Q: The target is a DUF6894 domain-containing protein from Lichenibacterium.

Target sequence: MPRYYFDIYDNENLFQDDYGIELESLYAARDQAIALLPDVARDVLPDGDHHTFKAVVKCRERRVRYVVSLTLDGAWVEPPTYAEGEPAPP

Starting nanobody binder, numbered sequentially: QVQLVESGGGLVQAGGSLRLSCAASGISLGLARTAWYRQDPGKQRALVARIRYFDRTDYDDSVKGRFTISRDNAKNTVHLQMNSLKPEDTAVYYCNANLPYLGAEYWGQGTQVTVSS

Co-folded model of the target and the binder:
């Protein structure tokens, strides 16, 4: 079976996969990469309003074959007030 | 075919130390949530320590400051360093790897830890 490596990013934080996984095809590796991102997000969030989680699929020769991202961009429509639990400004 | 194999258990006197190891095949532990659980007779397995993505860790309150979970991604192993052992730490310890979105969870066969007074 082909072997694939999955590097995972949260913004600038990198986990480089040096072990890899044997999978039936590049399509299976794509599906694995997509499936990893919800689990990564669940472990990290909540943690502010902005994250880009990225998975990079590399083949046995370490060439990049697929890239997928999951992006969180949160924003206040109106800033919360002190009465709504926001700490008083300094 | 994912396989997790625990080692490093045994008999130790109170105040002593043990280092548990879990070697994995068929799965990259850096791409999973990995944990140590314990089981007392007649009880459900209970979380002892967990290492998540980007080395985020969680510990049961009873082991904080005494136990340390770590992962060696190059060797595809996870470890539990158990210091200042107490008789209450006596249990079977299990390695667990979890990929919830894929619906995948794997267990080792367990390793016995016995702490004598």
């Amino acid at each position: 079976m082909p072997r694939y490596y999955f590097d995972i990013y949260d913004n600038e934080n990198l986990f480089q996969d040096d072990y890899g996984i044997e999978l039936e095809s590049l399509y299976a590796a794509r599906d694995q990469a997509i499936a990893l991102l919800p689990d990564v997000a669940r472990d990290v969030l909540p943690d502010g309003d902005h994250h880009t989680f990225k998975a990079v699929v590399k083949c046995r020769e370490r060439r990049v074959r697929y890239v997928v991202s999951l992006t969180l961009d949160g924003a206040w429509v109106e800033p919360p007030t002190y009465a709504e639990g926001e700490p008083a400004p300094p | 075919q994912v396989q997790l194999v625990e080692s490093g258990g045994g008999l130790v006197q109170a105040g002593g130390s043990l280092r548990l190891s879990c070697a994995a095949s068929g799965i990259s532990l850096g791409l999973a949530r990995t944990a140590w659980y314990r089981q007392d007779p007649g009880k459900q397995r209970a979380l002892v320590a967990r290492i998540r993505y980007f080395d985020r860790t969680d510990y049961d309150d009873s082991v904080k400051g005494r136990f340390t979970i770590s992962r060696d991604n190059a060797k595809n192993t996870v470890h539990l360093q158990m210091n200042s052992l107490k008789p209450e730490d006596t249990a079977v310890y299990y390695c667990n790897a979890n990929l919830p979105y894929l619906g995948a969870e794997y267990w080792g066969q367990g390793t016995q830890v016995t702490v004598s007074s």

Every structure and binding outcome here is a computational prediction, not a measurement.

Q: The first candidate is R52L. The binder's Arg52, in CDR2, rests against target Asp43 and hydrogen-bonds to its backbone. What is the predicted consequence for binding?

A: None. Leucine keeps the contact with Asp43 but loses the hydrogen bond, which therefore seems dispensable. The starting design remains the parent.

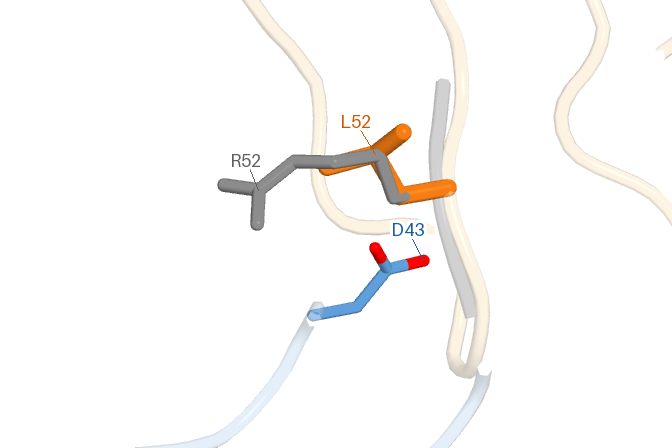
R52L beside target Asp43, with the old side chain gray, the new one orange and target residues blue. Here and below, any dashes link polar atoms that lie close in one sampled model; the text follows the consensus of the predictions, so the two can differ.

Q: Ile27, in CDR1, only grazes target Tyr19. Would I27L be a predicted upgrade?

A: No, more of a wash, so the parent stays. Leucine grazes Tyr19 too, and rearranging a greasy side chain on the fringe probably matters little.

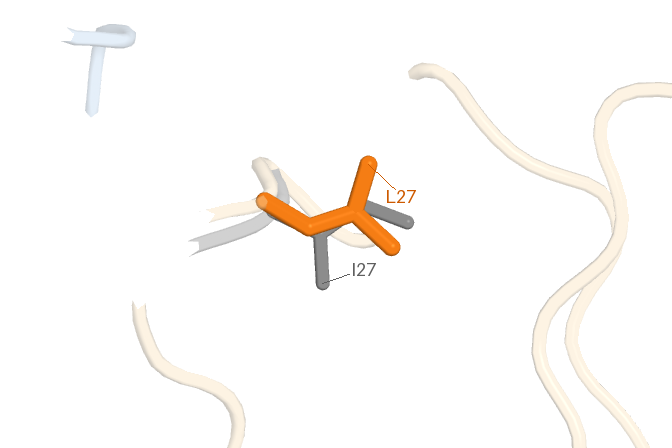
I27L, with no target residue near enough to draw.

Q: Phe54, in CDR2, nestles among target Ile8, Tyr9, Asp10, Asn13, Leu14 and Val44. Is F54Y expected to bind better or worse than the parent?

A: Worse, and it is dropped. Tyrosine hydrogen-bonds to the backbone of Ile8, Asp10 and Asn13 and reaches target Phe15, but loses the packing with Ile8, Tyr9 and Leu14. The binder's Leu31 also leaves Ile8. The new bonds may not repay the cost of burying a hydroxyl and disturbing the fit.

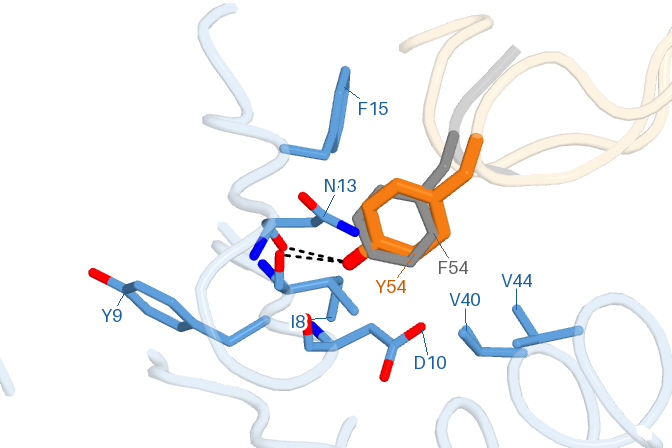
F54Y among target Ile8, Tyr9, Asp10, Asn13 and Val44.

Q: Leu31, in CDR1, lies against target Phe6, Ile8, Phe15 and Leu36. Does the model favor or disfavor complex formation with L31V?

A: Neither, so the parent stands. The shorter valine keeps only Phe15 and Leu36, which suggests this hydrophobic patch tolerates a smaller nonpolar partner.

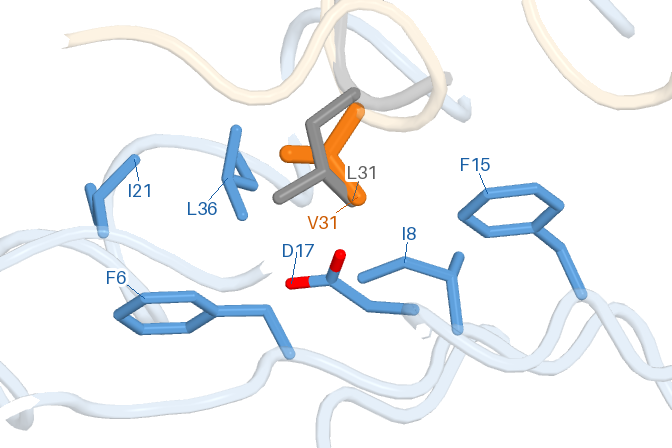
L31V with target Phe6, Ile8, Phe15 and Leu36.

Q: Arg56, in CDR2, leans on target Val44. Is R56H predicted to bind more tightly?

A: No, essentially unchanged, and it is not kept. Histidine makes no lasting contact, while the binder's Phe54 picks up target Val40. Arginine's contact is apparently minor or easily offset.

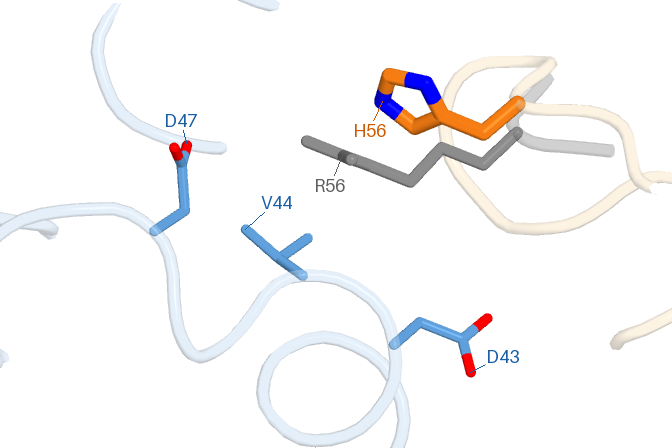
R56H near target Asp43, Val44 and Asp47.

Q: Next come R52K, Y53L and L102Y together. Arg52 meets target Asp43. Tyr53 covers target Asp39, Val40 and Asp43, with a backbone hydrogen bond to the last. Leu102, in CDR3, touches target Ala35. The predicted effect?

A: None. Lys52 forms a salt bridge with Asp43, Leu53 turns to target Ile8, Phe15 and Val40, and Tyr102 meets target Gln32. The binder's Arg33 gains a salt bridge to Asp39. Gains and losses may cancel, and the parent stays.

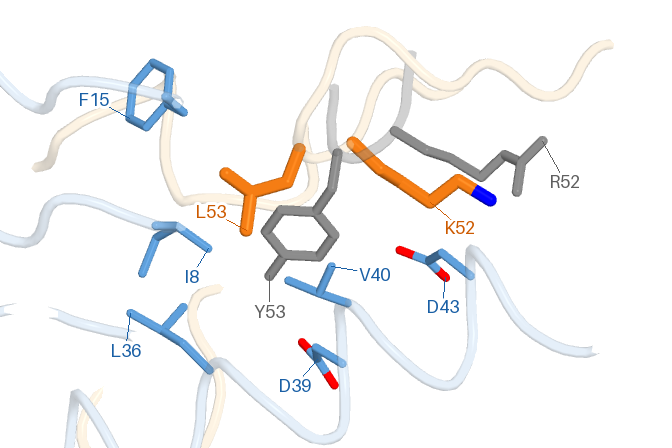
Y53L and R52K with target Ile8, Phe15, Val40 and Asp43.

Q: Suppose R52K alone replaces the arginine bonded to target Asp43's backbone. Would that be a predicted upgrade?

A: Yes, and it becomes the parent. Lysine rests against Asp43 with neither the hydrogen bond nor, this time, a salt bridge, so the contacts do not explain the gain. Since leucine made no difference, a slimmer side chain that stays positive may suit this acidic spot.

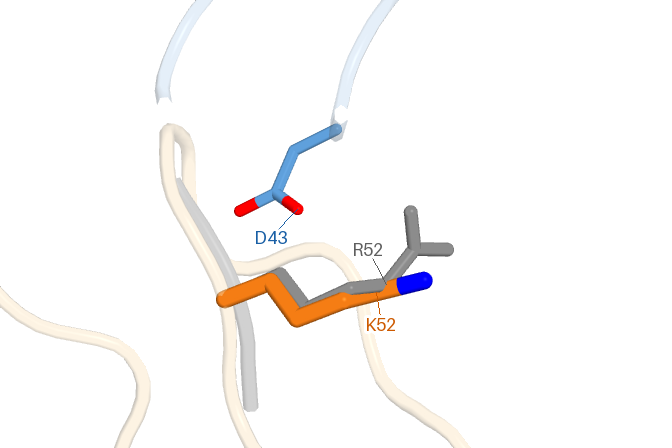
R52K beside target Asp43.

Q: Now Y53I, P100K and Y101N. Tyr53 spans target Asp39, Val40 and Asp43. In CDR3, Pro100 touches Asp39, while Tyr101 lies on target Ala35 and Pro38 and has a backbone hydrogen bond to Asp39. Is predicted binding better or worse?

A: Worse, so all are discarded. Ile53 shifts to target Ile8, Phe15 and Val40, and Lys100 hardly reaches Asp39. Asn101 keeps Pro38 and the backbone bond, and hydrogen-bonds to Ala35's backbone. Losing both aromatic rings along the target's helix may hurt, but no single mutation can be blamed.

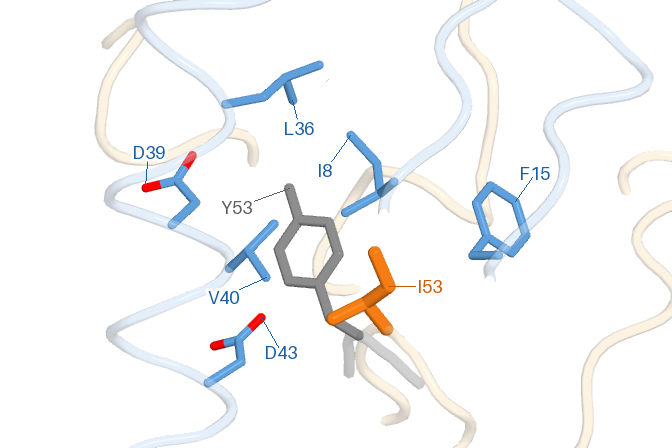
Y53I with target Ile8, Phe15, Asp39, Val40 and Asp43.

Q: Y53G removes the side chain covering target Asp39, Val40 and Asp43. Is complex formation predicted to be favored or disfavored?

A: Disfavored, and the parent stays. Glycine retains only the backbone hydrogen bond to Asp43. Bulk probably matters here, since leucine was tolerated, at least alongside other mutations. Glycine may also loosen the loop.

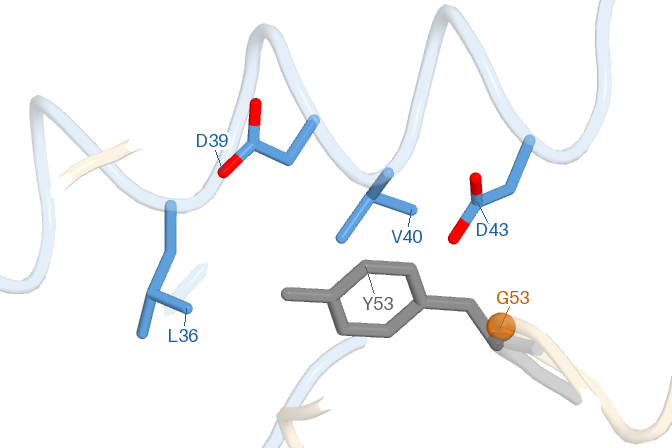
Y53G facing target Leu36, Asp39, Val40 and Asp43.

Q: Asn98, in CDR3, has no lasting contact with the target. Is N98D expected to bind more tightly?

A: Yes, and it is the new parent. Aspartate makes no steady contact either, but other contacts shift. The binder's Ser28, Tyr53 and Phe54 gain target Phe15, Leu36 and Val40, respectively, while its Leu31, Phe54 and Tyr101 lose Leu36, Leu14 and Pro38. The benefit is presumably indirect, perhaps through loop positioning.

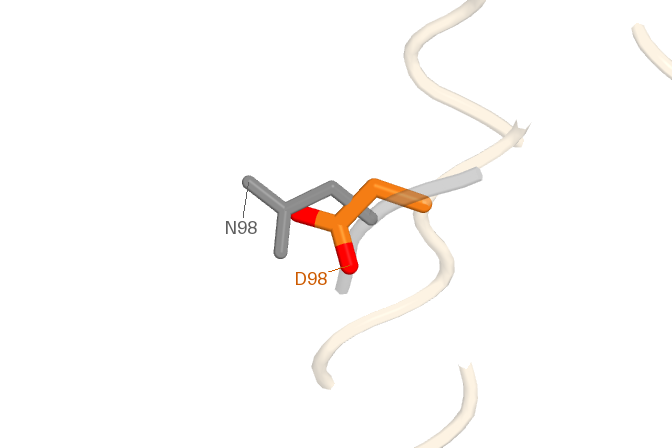
N98D, with no target residue within drawing range.

Q: Take R33Y, F54Y and Y101A. Arg33, in CDR1, now forms salt bridges with target Asp39 and Asp43. Phe54 sits between the target's Ile8–Asn13 stretch and Val40 and Val44. Tyr101 touches target Gln32, Ala35 and Leu36. What is the predicted consequence, briefly?

A: A steep decline, so none is kept. Tyr33 hydrogen-bonds to target Arg42 and Asp43 but cannot form salt bridges. Tyr54 again trades packing with Ile8 and Tyr9 for bonds to backbone, and Ala101 keeps only Ala35. F54Y was unfavorable alone, and the lost charge and ring plausibly add to that.

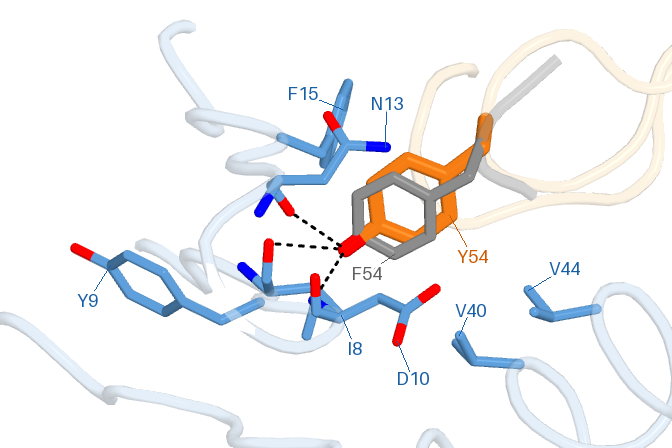
F54Y amid target Ile8, Asp10, Asn13, Val40 and Val44.

Q: Suppose CDR3 takes P100E, Y101W and A104L. Pro100 touches target Asp39, Tyr101 meets target Gln32, Ala35 and Leu36, and Ala104 has no steady partner. A predicted upgrade?

A: Yes, and all three pass into the parent. Trp101 contacts target Phe6, Gln32 and Leu36 and makes a backbone hydrogen bond to Asp39. Leu104 brushes target Ile21, which the binder's Leu102 now also contacts. Glu100 sits near the like-charged Asp39, and the binder's Arg33 loses its salt bridge there. The larger ring's hydrophobic reach may outweigh those costs, though no candidate isolates it.

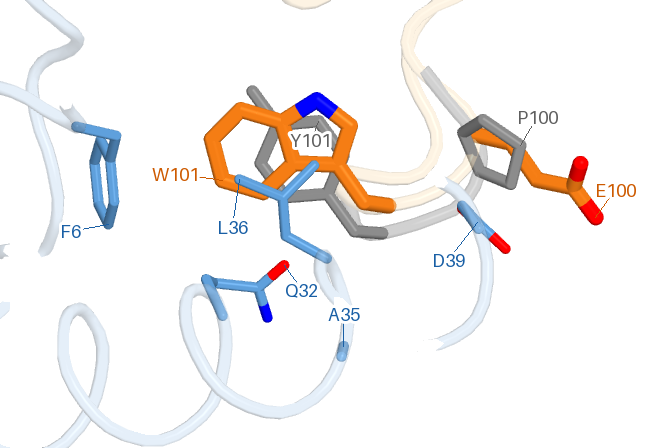
Y101W and P100E with target Phe6, Gln32, Leu36 and Asp39.

Q: Leu99, in CDR3, has no steady target partner. Should L99Y bind better or worse, by prediction?

A: Neither, and the parent stays. Tyrosine finds no partner either, and the binder's Leu31 loses target Phe6. A ring that does not reach the target seems to add nothing.

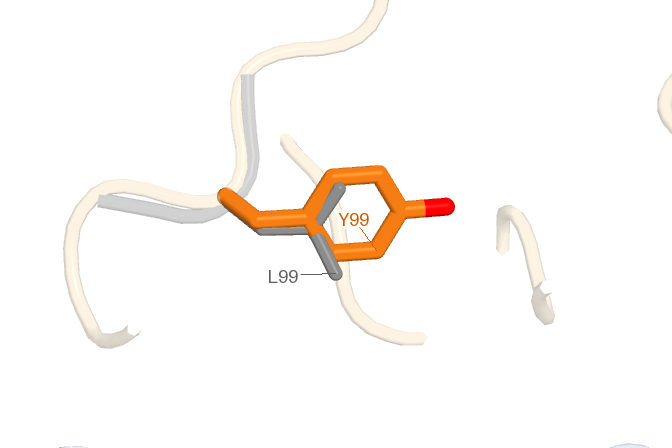
L99Y, with no target residue close enough to show.

Q: Leu104 just brushes target Ile21. Does L104S favor or disfavor the modelled complex?

A: Neither, so leucine remains. Serine loses that faint contact at no evident cost, suggesting that Leu104 contributed little to the earlier CDR3 gain.

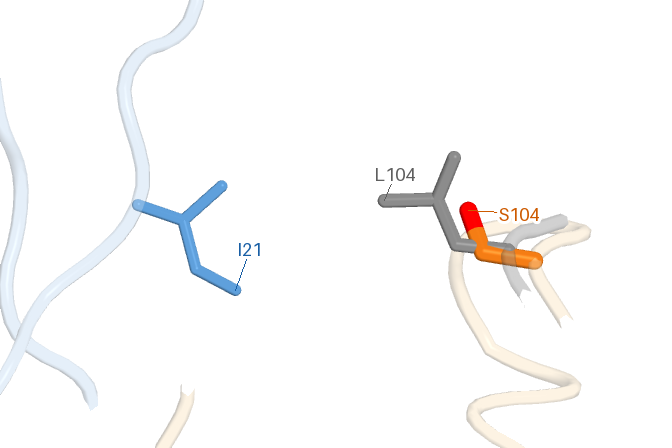
L104S near target Ile21.

Q: Consider I27H, G30R and L104Y. Ile27 skims target Tyr19, Gly30 skims target Ile8 and Phe15, and Leu104 skims target Ile21. Is binding predicted to tighten?

A: No, it is predicted to be far weaker, and the set is dropped. His27 still skims Tyr19, and Tyr104 has no lasting contact. Arg30 lies against Phe15 and hydrogen-bonds to the backbone of target Gln16, while the binder's Ser28 and Leu31 both lose Phe15. Arginine may crowd CDR1 where glycine left room. Positions 27 and 104 tolerated other mutations, but that does not clear these ones.

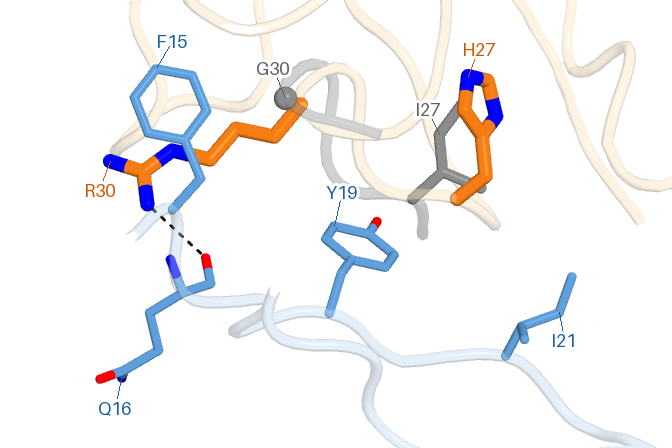
G30R and I27H with target Phe15, Gln16 and Tyr19.

Q: What about Y53E, F54K and L104P? Tyr53 covers target Leu36, Asp39, Val40 and Asp43. Phe54 contacts target Ile8, Tyr9, Asp10, Asn13, Val40 and Val44, and Leu104 grazes target Ile21. The predicted consequence, in brief?

A: A severe decline, and the parent stays. The complex cannot be modelled with confidence, so no new contacts can be described. Plausibly, glutamate is repelled by the aspartates, lysine brings charge into a largely nonpolar site, and proline strains CDR3, but their shares are unknown.

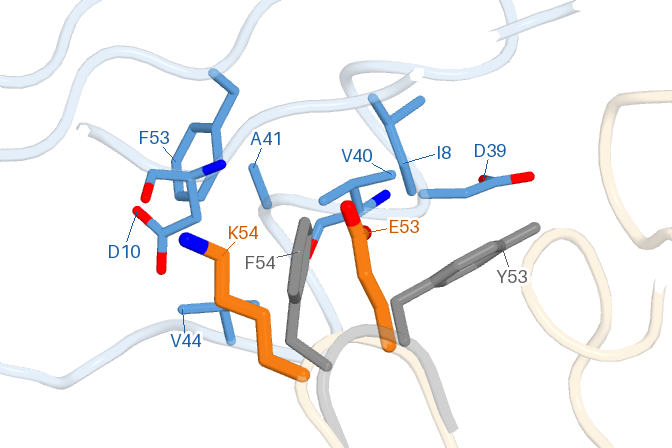
F54K and Y53E overlaid on the parent's pose, near target Ile8, Asp10, Asp39, Val40 and Val44.

Q: Thr34, in CDR1, makes no steady target contact. Would T34N be a predicted upgrade?

A: No, it comes out about even and is not kept. Asparagine likewise stays out of the interface, which probably explains the lack of effect.

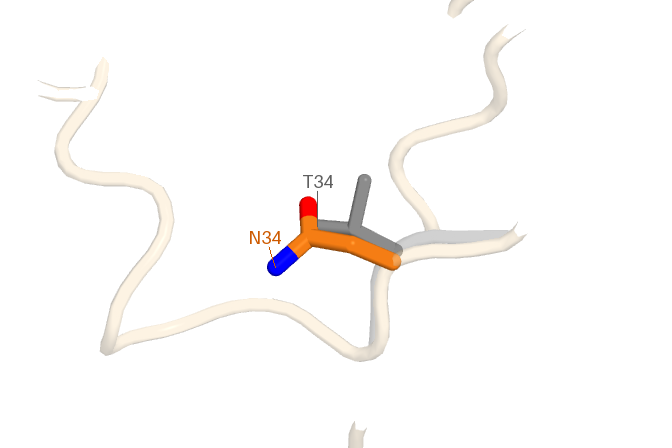
T34N, with no target residue near enough to appear.

Q: Which design is best overall?

A: The one carrying R52K, N98D, P100E, Y101W and A104L. It is predicted to bind far better than the starting design, with a confidently modelled interface.

Its sequence is: QVQLVESGGGLVQAGGSLRLSCAASGISLGLARTAWYRQDPGKQRALVARIKYFDRTDYDDSVKGRFTISRDNAKNTVHLQMNSLKPEDTAVYYCNADLEWLGLEYWGQGTQVTVSS

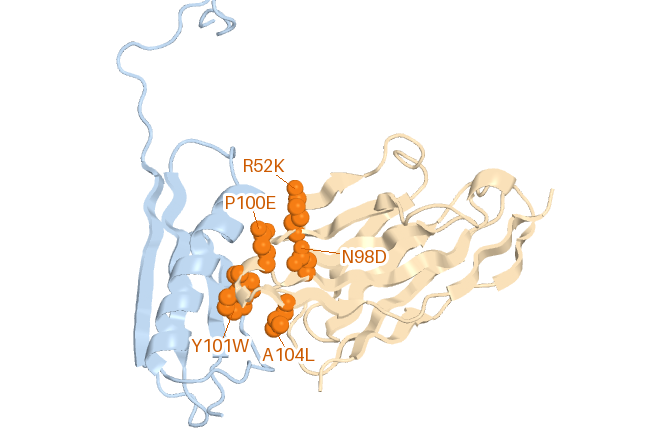
The final complex, with the target pale blue, the binder pale orange and the side chains that differ from the start as orange spheres.

Q: What does this target want from a binder?

A: The predictions favor hydrophobic side chains covering the target's strands and neighboring helix. Phenylalanine suits binder position 54, by target Ile8, Val40 and Val44. Position 53 needs bulk, with tyrosine covering target Leu36 and Val40. Position 31 takes leucine or valine against target Phe15. Tryptophan at 101 reaches target Phe6 and Leu36, though its support comes from a combined mutation.

Along the target's acidic edge, the best design places Arg33 and Lys52 at Asp43, and Arg56 at Asp47. Lysine is the preferred residue among those tried at 52. Aspartate at 98 seems to help indirectly, whereas Glu100 has no demonstrated benefit of its own. Positions 27, 34, 99 and 104 tolerate the single mutations tried.

The predictions argue against tyrosine at 54 and glycine at 53. With less certainty, since these come from combinations, they also discourage charges at 53 and 54, a bulky residue at 30, a small one at 101 and removing Arg33. Extra hydrogen bonds are no assurance of better predicted binding when they come at the expense of hydrophobic fit.